# Mutating a helical minibinder against a DUF1801 domain protein

The starting design is a 64-residue minibinder that rests its second and third helices on a DUF1801 domain-containing protein from unclassified Agarivorans. All structures and binding outcomes here come from computation, not from measurement.

Target sequence: MAKQENSEQIAALQQQVKHSYSRLKQQLHAWLLAQAGISETFWPNDSGGFYGFVYKGKEFAHFHQGDELDLKLGRTSIAEHGLQHPEFSVSHPKRSPGSAWIELGFSDQGSLQQIQALVLLAIAPL

Starting binder: MSEAAYEFLRKAMRKILMNPELADLGDDILDFLVRNGVITEAQADYIVGDAYHKYKQEKEDEND

In silico complex, binder last:
């Protein structure tokens, strides 16, 4: 009974989180799951929760609030591709220059396609 | 966690992250700690930034 009630609570949180998604975020979430070897994990918390994405047993990306993907691209790859940590993120203070994680905002199909390319780059050496 | 426990973790992780053979493991440990609610993403980023800054200082000192 407690197990079933917890499962119903988690399922409700998952629906609530996905109902908050923009159309672009829905597209990116679906695209991620369509990639071979990428699976999702849901992390419930006091504010409802968020989805993470796993490749070969390692979480390499996750969503927070807003139209941003937090991506573990690696500090070397971030520098080599000339990427800059944004000054502002809804979910985080500006990341340190040594961080392996970068927040990637999307606002149109073009920025979504750029993020998709970076996702493929992030999982290639795993 | 307590302030004392966090300071112990921060110092230990700095040593791990500054060791080139362990840096990738250190990143993975921090990610694990964030996912399990031991530290926040902001705390993990501070630890990474602190280790990165210290690492750069030591490299500059070695070249002098």
């Amino acid at each position: 009974m407690a197990k079933q009630e917890n499962s119903e609570q988690i399922a409700a949180l998952q629906q609530q989180v996905k109902h908050s998604y923009s159309r672009l975020k829905q597209q990116l979430h679906a695209w991620l799951l369509a990639q071979a070897g990428i699976s999702e994990t849901f992390w419930p918390n006091d504010s409802g929760g968020f989805y993470g994405f796993v490749y070969k047993g390692k979480e390499f990306a996750h969503f927070h609030q807003g139209d941003e993907l937090d991506l573990k691209l690696g500090r070397t790859s971030i520098a080599e591709h000339g990427l800059q940590h944004p000054e502002f993120s809804v979910s985080h203070p500006k990341r340190s220059p040594g961080s392996a994680w970068i927040e990637l905002g999307f606002s149109d199909q073009g920025s979504l396609q750029q993020i998709q390319a970076l996702v493929l780059l992030a999982i290639a050496p795993l | 966690m307590s302030e004392a426990a966090y300071e112990f973790l921060r110092k230990a992780m700095r040593k791990i992250l500054m060791n080139p053979e362990l840096a990738d493991l250190g990143d993975d440990i921090l990610d694990f700690l964030v996912r399990n609610g031991v530290i926040t993403e902001a705390q993990a980023d501070y630890i990474v930034g602190d280790a990165y800054h210290k690492y750069k200082q030591e490299k500059e000192d070695e070249n002098d």

On binder helix 2, D27 forms a salt bridge with target R75, D28 with K58 and K72, and D31 with K72. D31 also packs against target W101 and hydrogen-bonds to it. Binder R35 lies on target W43 and F50, pairs with E59 and hydrogen-bonds to H62.

Helix 3 follows a target loop. Binder E41 hydrogen-bonds to H92, close to the like charge of target D70. Binder D45 rests on R95 and hydrogen-bonds to S96, V48 touches G98, and Y52 covers P97 and G98. Each variant is made from the best design so far, called the parent.

## Variant 1: R35L, V48L, Y52V

With R to L at position 35, V to L at 48 and Y to V at 52, the binder is predicted to fall far short of the parent. No reliable pose emerges. Leucine cannot reproduce the polar bonds of R35 to target E59 and H62, and valine offers much less surface than tyrosine to target P97 and G98. Either loss could matter.

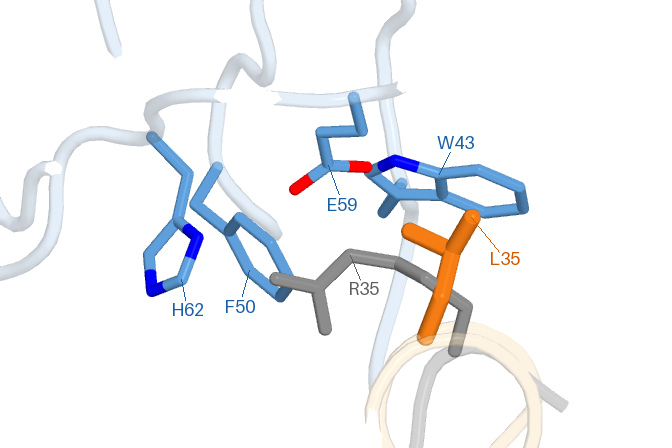
R to L at position 35 overlaid on the parent's pose near target W43, F50, E59 and H62, with the old side chain gray, the new one orange and target residues blue. Dashes in these pictures mark polar contacts in a single prediction; the text goes by what most predictions agree on, which may be fewer bonds.

## Variant 2: D31N, E41S, A42F

The variant with D to N at position 31, E to S at 41 and A to F at 42 is predicted to bind much worse. Its placement is uncertain. Asparagine removes the charge that pairs with target K72, serine may be too short to reach target H92, and phenylalanine adds bulk where alanine had no steady contact.

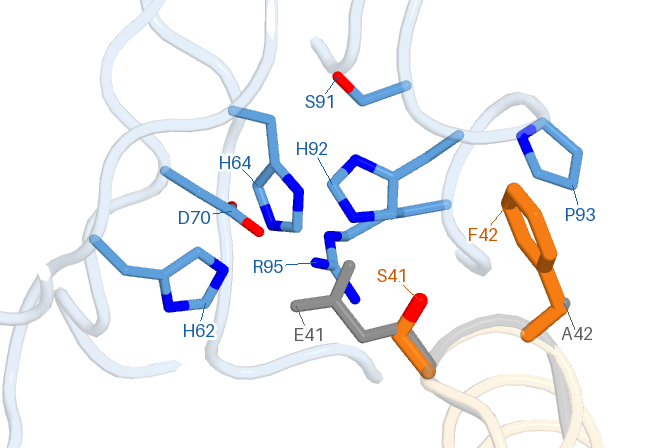
A to F at position 42 and E to S at 41, overlaid on the parent's pose near target H92, P93 and R95.

## Variant 3: E41I, A42L, Y52E

There is reason to expect that E to I at position 41, A to L at 42 and Y to E at 52 make binding far weaker. The model settles on no clear complex. Isoleucine removes the like charge near target D70 but cannot hydrogen-bond to H92, while glutamate replaces the ring lying over target P97 and G98.

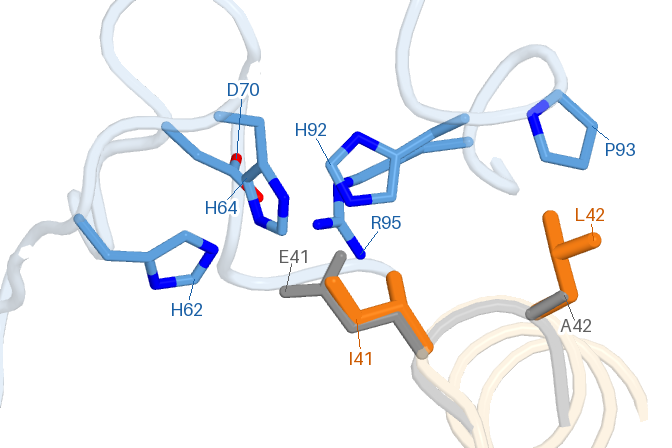
E to I at position 41 and A to L at 42, overlaid on the parent's pose near target D70, H92 and P93.

## Variant 4: D27Q, E41K, A42I, D45Q

D to Q at position 27, E to K at 41, A to I at 42 and D to Q at 45 are together predicted to be strongly affinity-reducing. There is no dependable pose. Lysine might suit target D70, but the variant sheds three acids facing a surface that carries R75 and R95, which plausibly spoils the charge match.

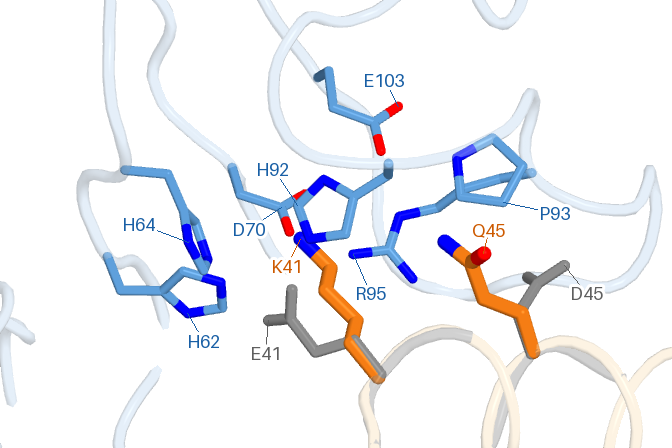
D to Q at position 45 and E to K at 41, overlaid on the parent's pose near target D70, H92 and R95.

## Variant 5: A23E, N36Q, K56L, D64N

Relative to the parent, A to E at position 23, N to Q at 36, K to L at 56 and D to N at 64 seem to favor the modelled complex greatly. All four are carried forward in the new parent.

Where alanine had no steady contact, binder E23 packs against target R75 and forms a salt bridge with it. Q36 only grazes target W43 and N45, and positions 56 and 64 stay off the interface. Binder R35 gains a backbone hydrogen bond to N45 while losing its salt bridge to E59 and its bond to H62. The new charge pair is the likeliest benefit, although it is not tested alone.

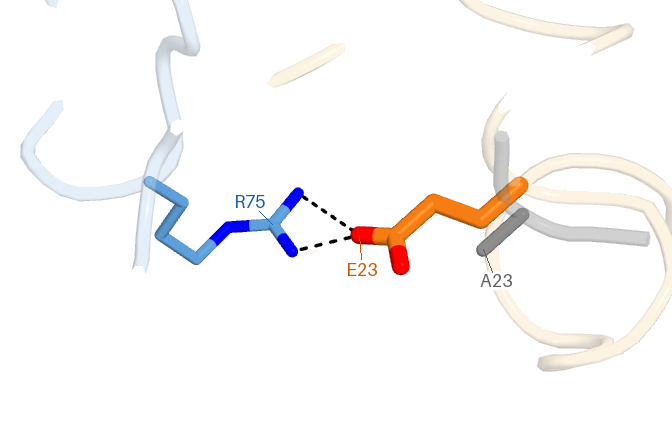
A to E at position 23, beside target R75.

## Variant 6: E23A, D27N, R35A, E41R

Given E to A at position 23, D to N at 27, R to A at 35 and E to R at 41, the binder is computed to underperform the parent badly. No trustworthy pose is found. In this parent D27 only brushes the target, but E41 hydrogen-bonds to target H62 and H64 and pairs with R95, which arginine would probably repel. The alanines also remove the partner of target R75 and the side chain covering W43 and F50.

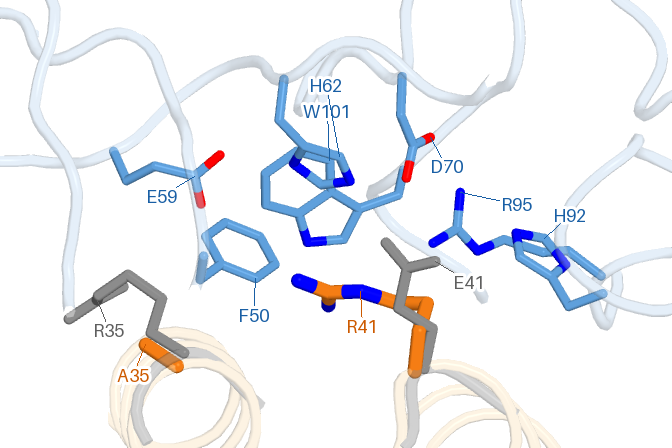
E to R at position 41 and R to A at 35, overlaid on the parent's pose near target F50, E59, H62 and R95.

## Variant 7: M13L, E23A, Q36R, A42Y

The variant with M to L at position 13, E to A at 23, Q to R at 36 and A to Y at 42 is expected to bind much worse. A23 loses the salt bridge to target R75, and neither L13 nor R36 makes steady contact. Y42 gains packing on target P93, but binder E41 loses its hydrogen bond to H64.

Binder R35 trades its bond to target N45 for its original ones to E59 and H62, so those two are evidently not enough to rescue the design. The result fits a useful role for E23 without proving it.

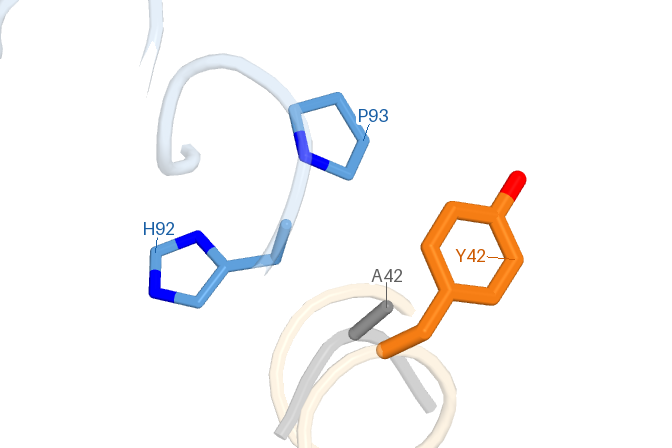
A to Y at position 42, beside target H92 and P93.

## Variant 8: R35F, D45E, Y52F

Modelling suggests that R to F at position 35, D to E at 45 and Y to F at 52 make binding far weaker. The pose is unreliable. Phenylalanine could in principle suit target W43 and F50, but it removes the positive charge beside E59. Glutamate keeps the charge of D45, yet its extra carbon may misalign the hydrogen bonds to target S96. Position 52 loses only a hydroxyl.

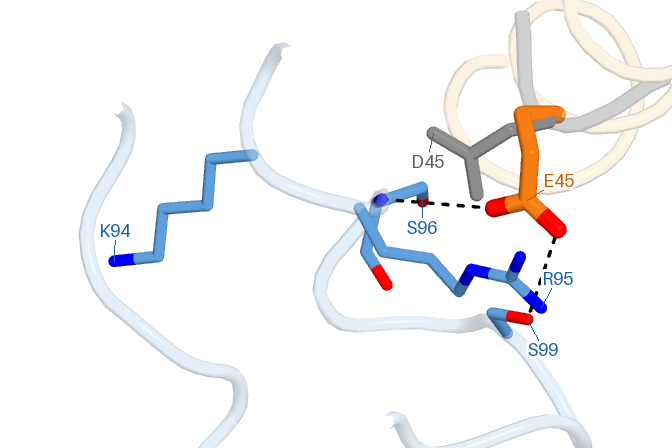
D to E at position 45, with target K94, R95, S96 and S99.

## Variant 9: E3A, D31N, R35E, G49N

E to A at position 3, D to N at 31, R to E at 35 and G to N at 49 are jointly predicted to reduce affinity sharply. The binder finds no definite placement. E3 is off the interface and G49 only skims target S96. More likely causes are the lost charge opposite target K72 and the new acid beside target E59.

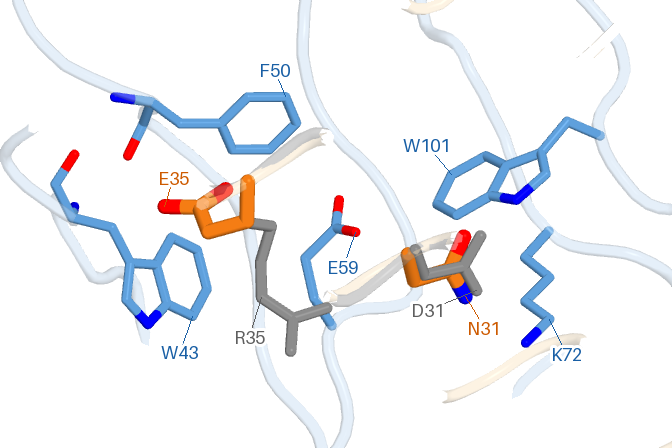
D to N at position 31 and R to E at 35, overlaid on the parent's pose near target E59, K72 and W101.

## Variant 10: R35K, A42G, Y52H

Against the parent, R to K at position 35, A to G at 42 and Y to H at 52 seem to disfavor the predicted complex strongly. K35 still packs on target W43 and gains a salt bridge with E59, but loses F50 and the bond to N45. G42 gives up a faint contact with target H92 and P93. H52 stays on P97 and G98 and adds a hydrogen bond to R75.

The new polar bonds do not compensate. Positive charge at 35 may be insufficient without arginine's broad, flat end, and glycine may also loosen helix 3.

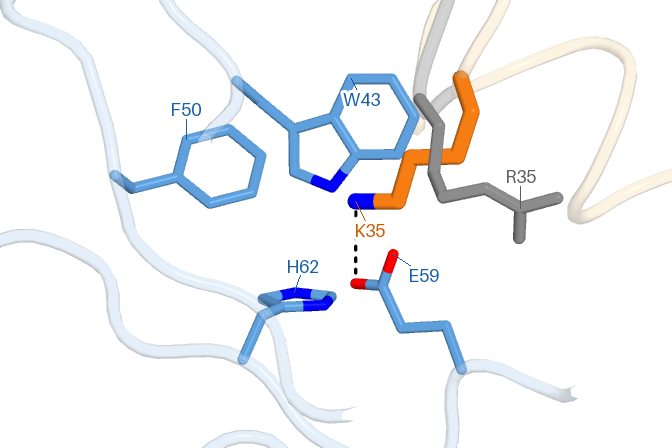
R to K at position 35, with target W43, F50, E59 and H62.

## Variant 11: V34L, R35Y, E41M, D45W

With V to L at position 34, R to Y at 35, E to M at 41 and D to W at 45, predicted performance is far below the parent's. No credible pose results. Both residues that pack on target F50 change, and greasy side chains replace the two acids bonding to H62, H64, R95 and S96. This polar patch probably gains little from hydrophobic bulk.

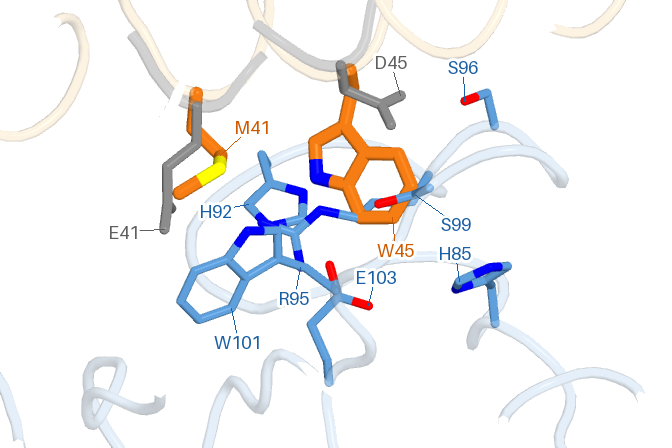
D to W at position 45 and E to M at 41, overlaid on the parent's pose near target H92, R95 and S96.

## Variant 12: D31S, R35H, D45Q, Y52H

The variant carrying D to S at position 31, R to H at 35, D to Q at 45 and Y to H at 52 is computed to bind much worse. Its position on the target is unresolved. The replacements can all hydrogen-bond, but serine cannot form a salt bridge with target K72, histidine lacks arginine's reach across W43 and F50, and glutamine changes both length and charge beside R95 and S96.

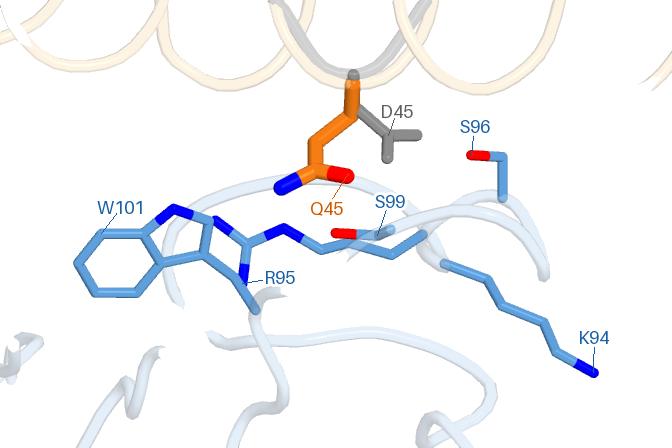
D to Q at position 45, overlaid on the parent's pose near target R95 and S96.

## Variant 13: V34T, E41R, V48R

V to T at position 34, E to R at 41 and V to R at 48 are expected to weaken binding greatly. The modelled arrangement is uncertain. Threonine puts a hydroxyl where valine packs on target F50, and the two arginines bring positive charge toward the loop carrying R95, one replacing a compact contact with G98.

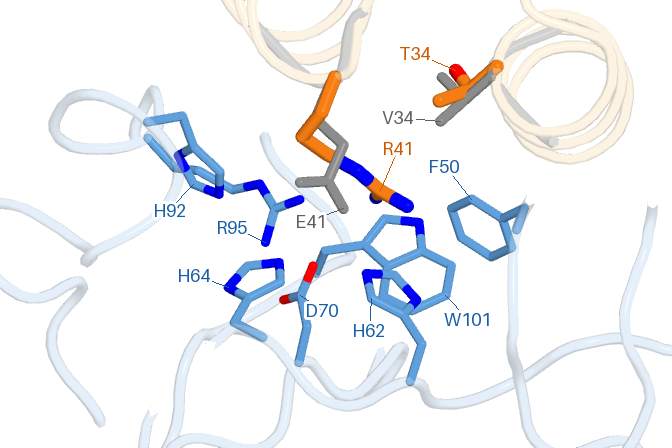
E to R at position 41 and V to T at 34, overlaid on the parent's pose near target F50, H62, H64 and R95.

## Variant 14: M13R, A42V, H53D

M to R at position 13, A to V at 42 and H to D at 53 are together predicted to be affinity-enhancing. The gain is clear, though not large, and this variant becomes the parent.

Binder V42 packs on target H92, which alanine only grazed. R13 and D53 make no steady target contact. Binder D45 loses its packing and one hydrogen bond with target S96 but keeps the bond to its backbone. A modestly larger side chain may fit well against H92, although indirect effects of the other two mutations cannot be excluded.

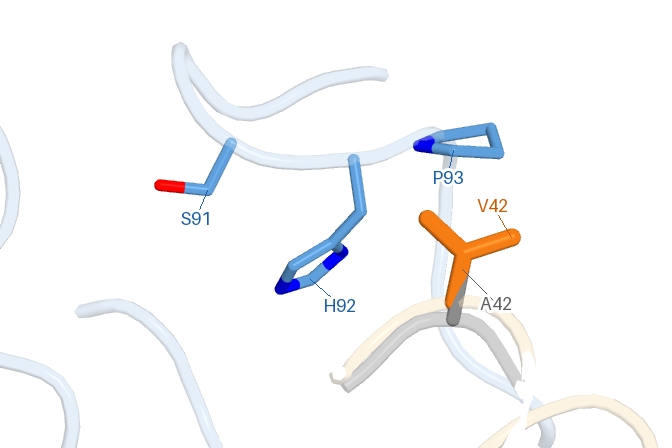
A to V at position 42, beside target S91, H92 and P93.

## Variant 15: V34F, R35Q, E41R, Y52N

Compared with the parent, V to F at position 34, R to Q at 35, E to R at 41 and Y to N at 52 seem to disfavor the computed complex heavily. No convincing pose appears. Arginine again replaces the acid paired with target R95, and glutamine removes the charge beside E59. Asparagine lacks the ring of Y52, which in this parent rests on target R75 as well as P97 and G98.

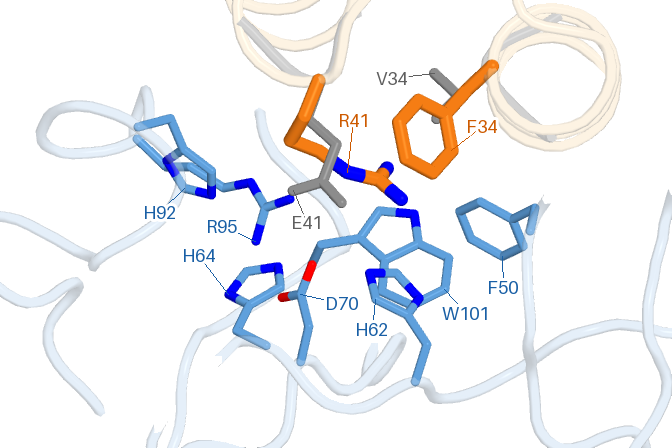
E to R at position 41 and V to F at 34, overlaid on the parent's pose near target F50, H62, H64 and R95.

## Variant 16: D31P, Q36N, D45Y, V48L

With D to P at position 31, Q to N at 36, D to Y at 45 and V to L at 48, the binder is predicted to trail the parent by a wide margin. It has no well-defined pose. Proline removes the group that bonds to target K72 and W101 and probably distorts helix 2. Tyrosine and leucine may crowd the target loop from R95 to G98.

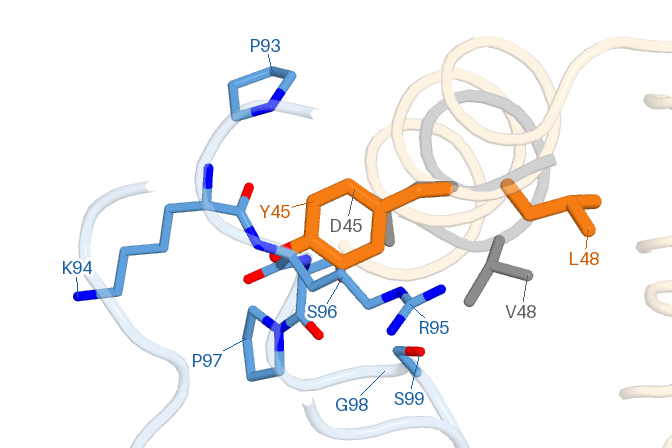
D to Y at position 45 and V to L at 48, overlaid on the parent's pose near target R95, S96, P97 and G98.

## Variant 17: D28Q, Q36R, E41D

The variant with D to Q at position 28, Q to R at 36 and E to D at 41 is predicted to bind far worse. Its docking is uncertain. Glutamine cannot keep the salt bridges to target K58 and K72, and aspartate, though still acidic, may be too short to reach H62, H64 and R95 together. Q36 makes only light contact, so arginine's effect there is unclear.

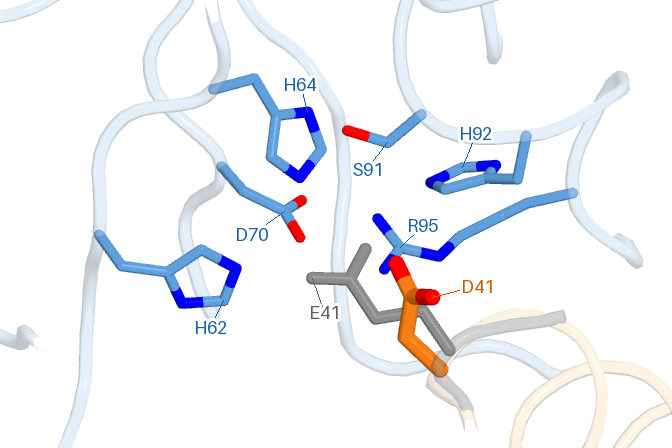
E to D at position 41, overlaid on the parent's pose near target H62, H64, H92 and R95.

## The final design and what the target wants

The best design is variant 14, which includes the mutations of variant 5. It is predicted to bind far better than the start, with a confidently modelled interface.

Final binder: MSEAAYEFLRKARRKILMNPELEDLGDDILDFLVRQGVITEVQADYIVGDAYDKYLQEKEDENN

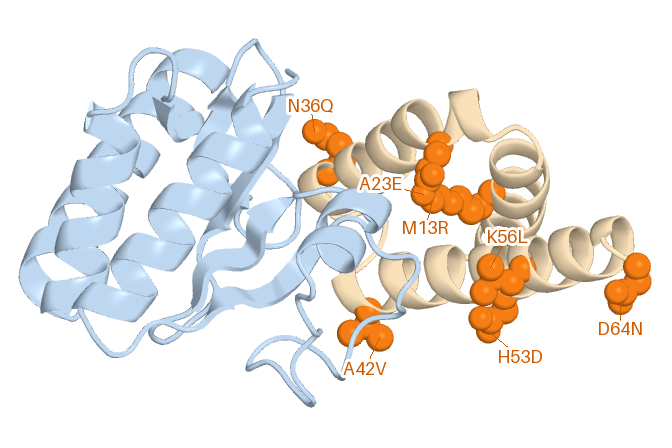
The final complex, with the target pale blue, the binder pale orange and side chains that differ from the start as orange spheres.

Every variant combines mutations, so preferences at single positions remain inferences. On binder helix 2, the predictions favor acids facing the target's basic residues: E23 for R75, D28 for K58 and K72, and D31 for K72 and W101. They favor arginine at 35, lying across target W43, F50 and E59.

On helix 3, they favor glutamate at 41 to reach target H62, H64 and R95, despite nearby D70, and aspartate at 45 against R95 and the S96 backbone. Packing comes from compact valines at 42 and 48, on target H92 and G98, and from tyrosine at 52, over R75, P97 and G98.

The predictions argue against neutralizing the interface acids, bringing positive charge toward target R95, or putting bulky hydrophobic residues at 41 and 45. Even conservative swaps at 35, 41 and 45 appear only in much poorer variants. Both predicted gains keep the established contact residues and add a contact from a position that held alanine.